Mutations in a nanobody modelled against an HMA domain-containing protein

The starting design was a 122-residue nanobody (VHH) directed at an HMA domain-containing protein from a Nitrospirota bacterium. All structures and outcomes described here were computed, and none was measured.

Target sequence: MAEIIIQIEGMECGHCAKEVSEALSGINGARKIRISLEKAFARIVFDESVTGADQMIGALDAIGFKAVLSDS

Starting nanobody, numbered sequentially rather than by an antibody scheme: QVQLQESGGGLVQAGDSLRLSCTTSGSTFGLLDMGWFRQAPGEEREFGASINIGGNTDYADSVKGRFTISRDNAKNTVYLQMNSLKAEDTAVYYCAAFSVLSDDEGFGYDYWGQGTQVTVSS

The nanobody's CDR3 loop lay along a target strand, where its Val100 and Ser102 formed backbone hydrogen bonds with target Ile35. Its Phe107 covered target Lys32, Ile33, Arg34, Arg43 and Val45, and its Asp104 and Asp110 formed salt bridges with target Arg34. CDR2 met the helix carrying target Ser21, Glu22 and Ser25 and the stretch beyond it. Each trial mutated the baseline, meaning the best design up to that point.

Trial 1. Asparagine 56 to tyrosine, in CDR2, was evaluated and was predicted to bind more strongly than the baseline. The asparagine had hydrogen-bonded to the target backbone at Ser25, Ile27 and Ala30, whereas the tyrosine lay against target Arg31 and hydrogen-bonded to it. Aromatic rings pair well with arginine, which may have offset the loss of salt bridges from the binder's Asp58 and Asp104. The mutation was carried forward.

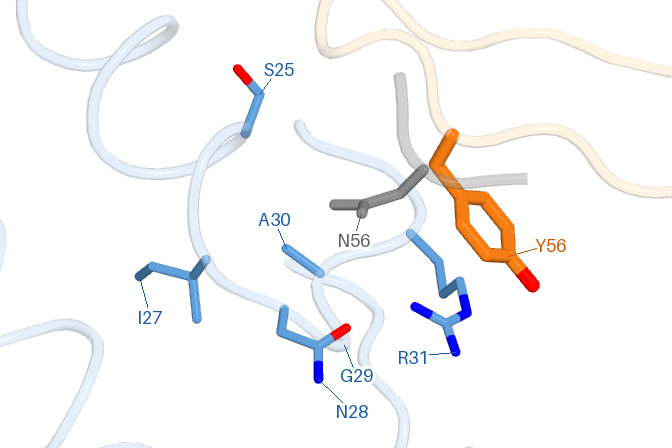
Asparagine 56 to tyrosine near target Ser25, Ile27, Ala30 and Arg31, with the old side chain gray, the new one orange and target residues blue. Dashes in these pictures mark polar contacts in a single prediction; the text counts only contacts that most of the models share.

Trial 2. With isoleucine 53 to glycine and phenylalanine 98 to tyrosine, the modelled binder held the target less avidly. Glycine gave up the CDR2 contact with target Ser25, and Tyr98 in CDR3 only grazed target Arg34, against which the phenylalanine had rested. Either loss of packing could have been responsible, and the pair was discarded.

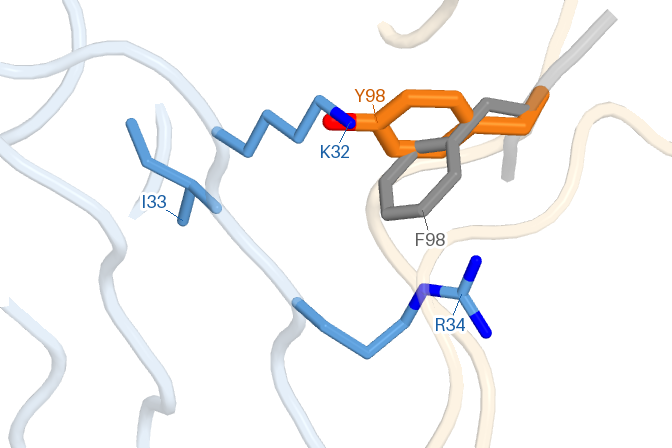
Phenylalanine 98 to tyrosine beside target Lys32, Ile33 and Arg34.

Trial 3. The variant with valine 100 to arginine and aspartate 110 to arginine, both in CDR3, had a far looser predicted grip. No reliable complex emerged. Val100 had nestled against target Ile33 and Ile35, a poor setting for a long charged chain, and Arg110 would be expected to repel target Arg34, the aspartate's former partner. Neither mutation was kept.

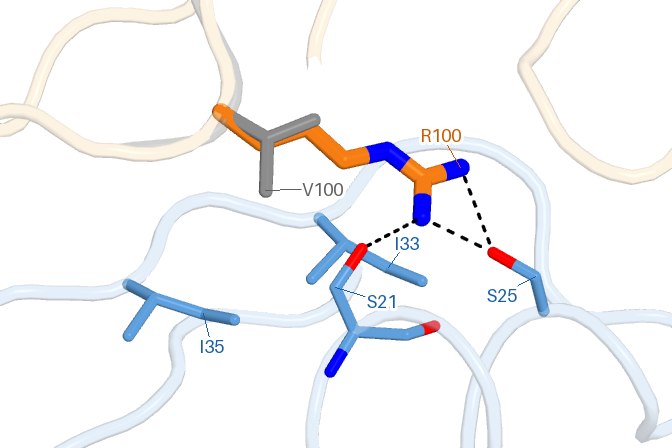
Valine 100 to arginine with target Ser21, Ser25, Ile33 and Ile35.

Trial 4. Aspartate 33 to glutamate, together with tyrosine 56 to serine, lowered predicted affinity sharply. The binder could not be placed with confidence. Its Asp33, in CDR1, had only skirted target Arg31 and Lys32, while serine removed the ring that had lain against Arg31. The lost ring was a plausible but unproven cause, and the baseline stood.

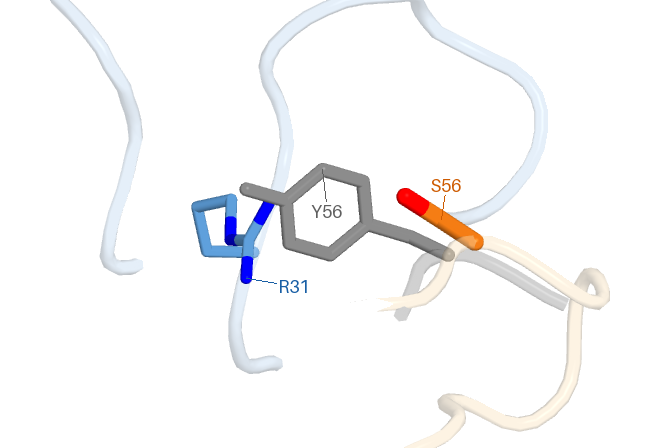
Tyrosine 56 to serine next to target Arg31.

Trial 5. When introduced into CDR3, glycine 108 to glutamate had essentially no effect on predicted binding. The glycine had been marginally in contact with target Arg34. The glutamate hydrogen-bonded to that residue through its backbone, but its acid group found no salt bridge and apparently added little. Glycine was retained.

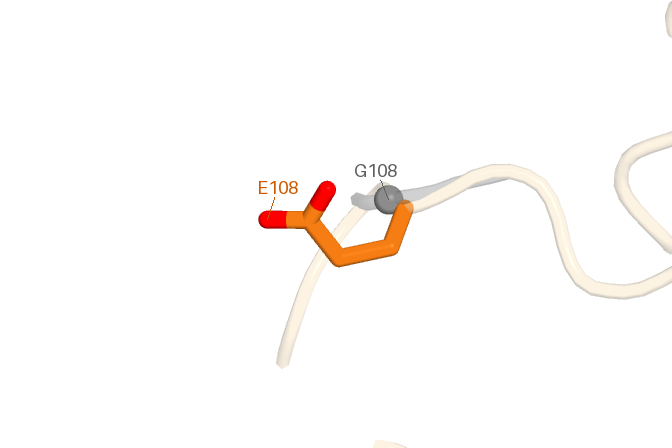
Glycine 108 to glutamate, with no target residue near enough to be drawn.

Trial 6. Glutamate 105 to glutamine with phenylalanine 107 to tyrosine greatly weakened predicted binding. No dependable pose was obtained. Glu105 had bonded to target Arg43 through its backbone, which glutamine could also do, while Phe107 had covered a broad patch of the target's sheet. An added hydroxyl may have fitted poorly there, although the lost charge could also have mattered. Both mutations were dropped.

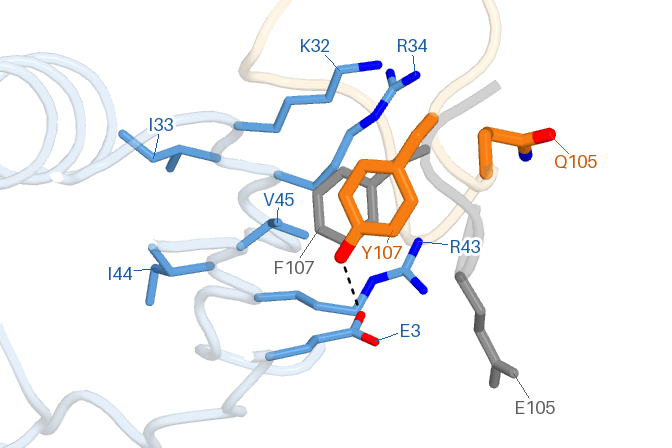
Phenylalanine 107 to tyrosine and glutamate 105 to glutamine near target Lys32, Arg34, Arg43 and Val45.

Trial 7. Glutamate 105 to tryptophan was evaluated with phenylalanine 107 to glutamate, and the binder was predicted to bind more weakly. Trp105 settled against target Arg34, Phe41 and Arg43, but Glu107 kept only a glancing contact with target Lys32. The new ring probably did not make up for the vacated patch, despite the basic residues around it. The baseline was unchanged.

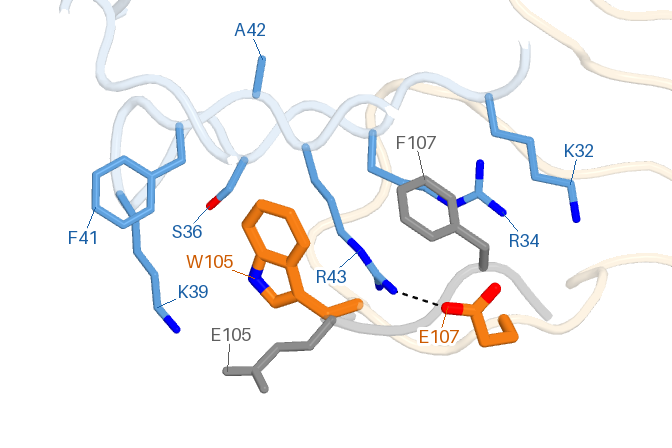
Phenylalanine 107 to glutamate and glutamate 105 to tryptophan near target Lys32, Arg34, Phe41 and Arg43.

Trial 8. With valine 100 to isoleucine, the binder was expected to bind less avidly. Isoleucine preserved both the packing against target Ile33 and Ile35 and the backbone bond to Ile35. The contacts did not explain the decline, though the site may have had little room for an extra carbon. Valine stayed.

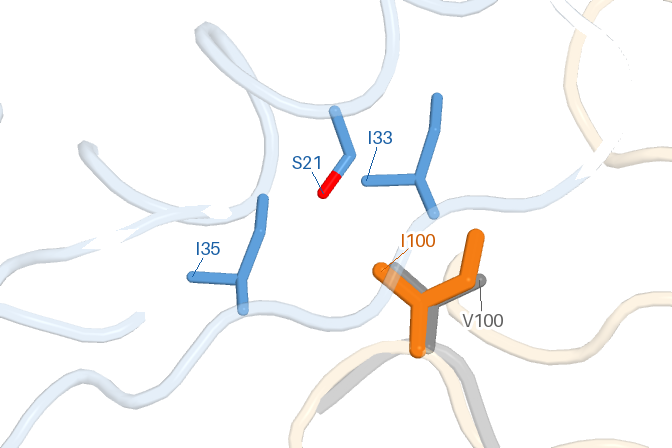
Valine 100 to isoleucine among target Ser21, Ile33 and Ile35.

Trial 9. The variant with leucine 101 to isoleucine and glycine 106 to serine, both in CDR3, had a tighter predicted grip. Ile101 still met target Ala17 but lost target Ile35, and Ser106 kept the backbone bond to target Arg34. The binder's Leu31 also came to rest against target Lys18. These contacts offered no clear explanation, although both new residues restrict backbone motion and may have steadied the loop. The pair entered the baseline.

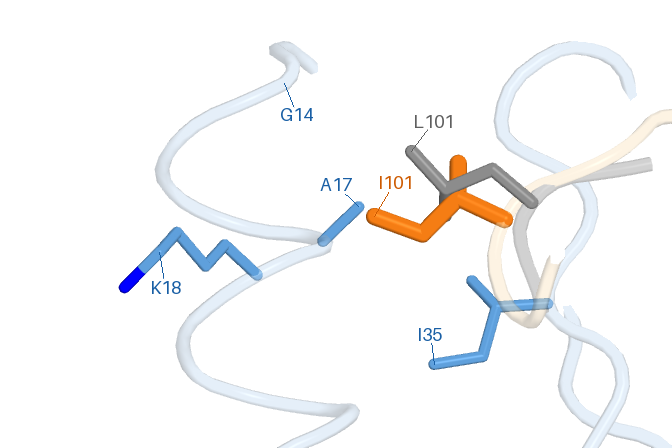
Leucine 101 to isoleucine near target Ala17, Lys18 and Ile35.

Trial 10. Tyrosine 56 to phenylalanine left predicted affinity about the same. The ring remained against target Arg31 while the hydrogen bond disappeared, suggesting that the ring mattered more than the hydroxyl. Tyrosine was retained.

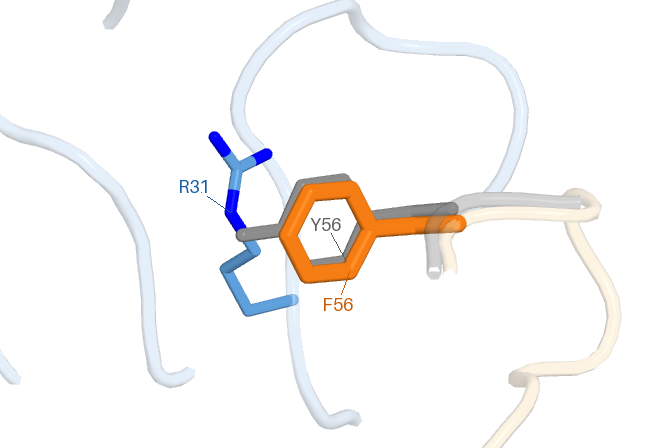
Tyrosine 56 to phenylalanine beside target Arg31.

Trial 11. When introduced together, valine 100 to tyrosine and glutamate 105 to tyrosine severely impaired predicted binding. Both kept their backbone bonds, and they reached target Ser21 and Ser36, respectively. However, Tyr105 forfeited a salt bridge that the glutamate made with target Lys39 in this baseline, and Tyr100 enlarged a position where even isoleucine had fared worse. Either could have contributed, and neither was adopted.

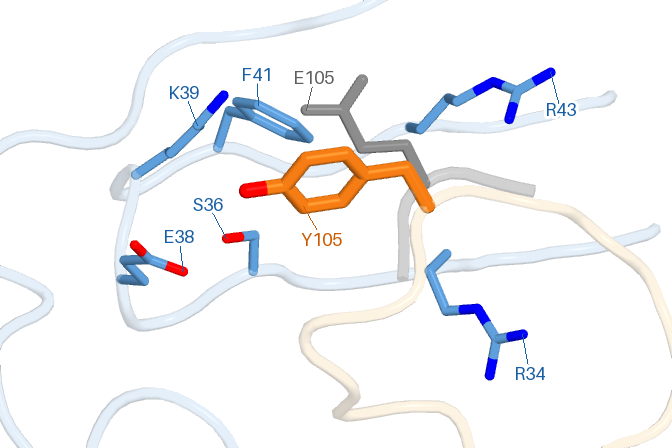
Glutamate 105 to tyrosine near target Ser36, Lys39, Phe41 and Arg43.

Trial 12. Serine 102 to proline, in CDR3, weakened predicted binding drastically. The complex could no longer be modelled reliably. The serine had touched target Arg34 and paired its backbone with target Ile35. Proline lacks an amide hydrogen and constrains the chain, so it probably disrupted this pairing. The mutation was set aside.

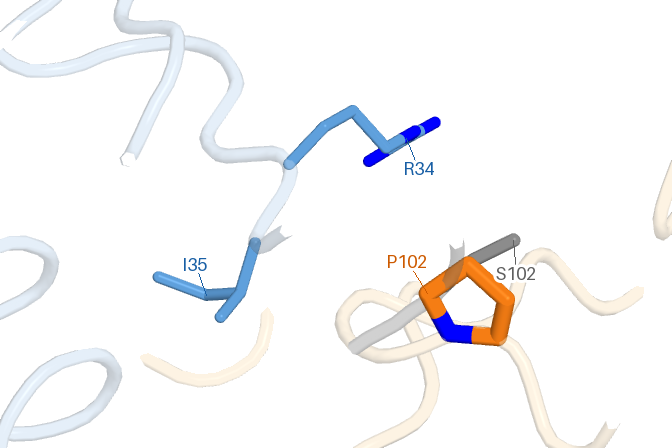
Serine 102 to proline alongside target Arg34 and Ile35.

Trial 13. Glycine 54 to tyrosine, in CDR2, was evaluated and was predicted to bind more strongly. The glycine had hardly reached target Ser25, whereas the ring lay across Ser25 and Gly26, small residues that plausibly left an open helix surface to cover. The binder's Asn52 and Tyr56 left target Arg31 and bonded to the target backbone at Ser25 and Gly26, respectively, and its Glu105 lost the salt bridge to target Lys39. Tyr54 was carried forward.

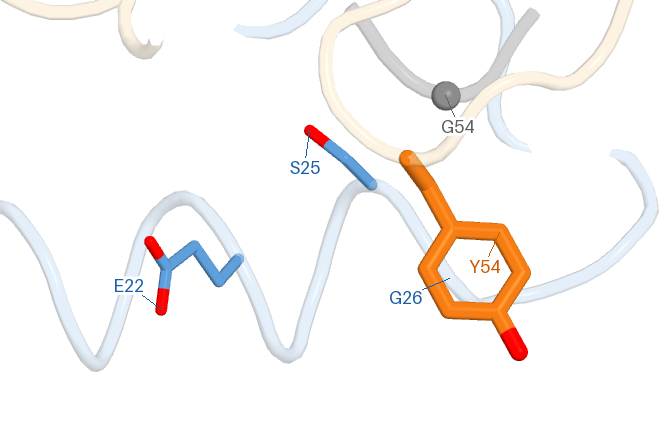
Glycine 54 to tyrosine near target Glu22, Ser25 and Gly26.

Trial 14. With tyrosine 54 to alanine and isoleucine 101 to threonine, the binder was expected to bind far less avidly. Its placement became uncertain. Alanine removed the ring covering target Ser25 and Gly26, and threonine put a polar group where isoleucine had met target Ala17. Reduced nonpolar contact along the helix was a possible cause, and both mutations were discarded.

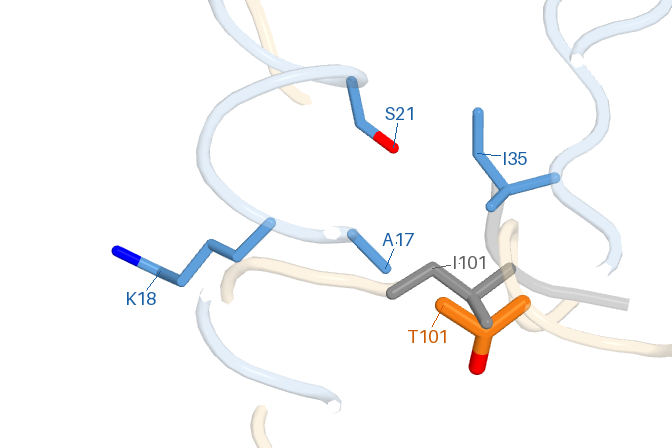
Isoleucine 101 to threonine near target Ala17, Lys18, Ser21 and Ile35.

Trial 15. The variant with serine 99 to glutamine and aspartate 103 to glutamate, both in CDR3, had a tighter predicted grip. Gln99 maintained the backbone bond to target Arg34. Glu103 kept the hydrogen bond to target Ser36 and also reached the target backbone at Leu37 and Glu38, despite remaining near the like charge of Glu38. Its extra length may have helped, but neither mutation was tested alone. Both joined the baseline.

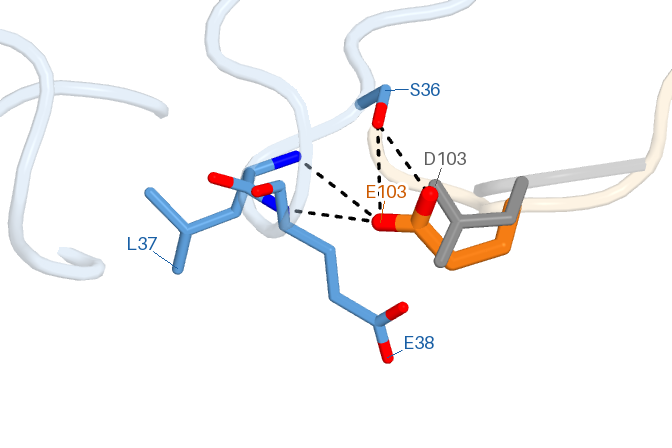
Aspartate 103 to glutamate beside target Ser36, Leu37 and Glu38.

Trial 16. Leucine 31 to glutamate, in CDR1, lowered predicted affinity substantially. The leucine had leaned against target Lys18, but the glutamate made no lasting contact despite its complementary charge. The pose shifted, and the binder's Ile53 lost target Ser21 and Glu22. Nonpolar contact with the lysine apparently served better than an opposite charge, and leucine was kept.

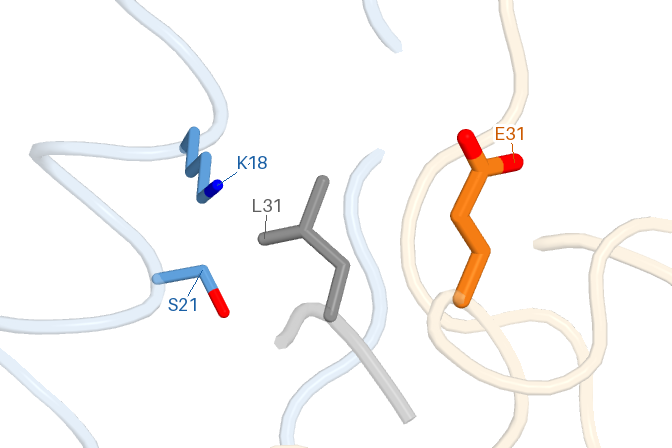
Leucine 31 to glutamate near target Lys18 and Ser21.

Trial 17. When introduced alone, aspartate 110 to serine greatly impaired predicted binding. The salt bridge to target Arg34 vanished, and the nanobody adopted a different pose with Ser110 against target Lys32. Consistent with trial 3, this suggested that the charge pair helped to orient the binder. Aspartate was retained.

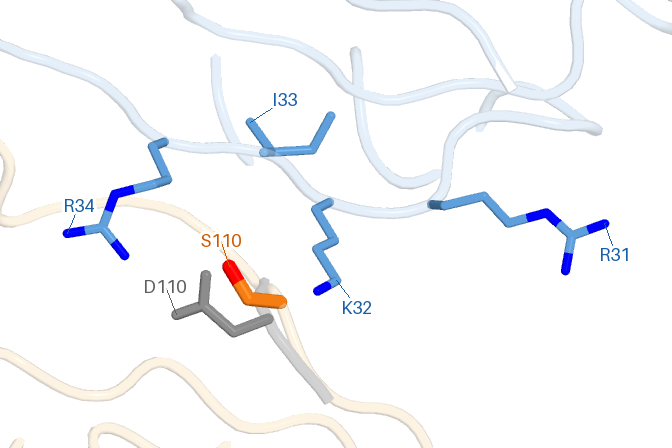
Aspartate 110 to serine near target Lys32 and Arg34, with the old binder superimposed on the new pose.

Trial 18. Tyrosine 56 to leucine with serine 106 to aspartate weakened predicted binding markedly. Leu56 lost the tyrosine's contacts with target Gly26 and Asn28 and merely brushed target Ser25. Asp106 lost the backbone bond to target Arg34, and the pose shifted. Either mutation could have displaced the binder, and neither was kept.

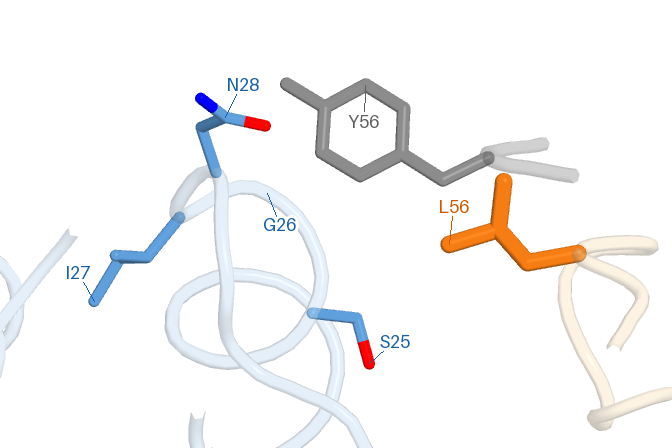
Tyrosine 56 to leucine near target Ser25, Gly26, Ile27 and Asn28.

The best design overall came from trial 15 and carried Tyr54, Tyr56, Gln99, Ile101, Glu103 and Ser106. It was predicted to bind far better than the starting nanobody, with a confidently modelled interface.

Final sequence: QVQLQESGGGLVQAGDSLRLSCTTSGSTFGLLDMGWFRQAPGEEREFGASINIYGYTDYADSVKGRFTISRDNAKNTVYLQMNSLKAEDTAVYYCAAFQVISEDESFGYDYWGQGTQVTVSS

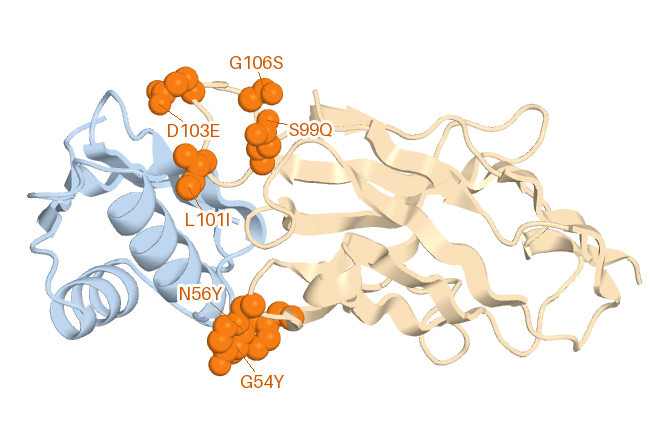
The final complex, with the target pale blue, the binder pale orange and side chains that differ from the start as orange spheres.

The predictions favored a binder anchored on the target strand around Arg34 and Ile35. In CDR3, this meant a compact valine at position 100, a backbone free to hydrogen-bond at 102, and an acid at 110 to pair with target Arg34. Phenylalanine at 107 covered the sheet, although its replacements were tested only in pairs. Ile101 with Ser106, and Gln99 with Glu103, were likewise supported only as pairs.

Along the target helix and the adjoining loop, the predictions favored aromatic rings at binder positions 54 and 56, with the hydroxyl at 56 dispensable when tested, and a nonpolar side chain at 31 against target Lys18. They disfavored enlarging Val100, placing proline at 102 and removing the charge at 110. Acids added near the target's basic residues brought no predicted gain, particularly where they replaced nonpolar packing.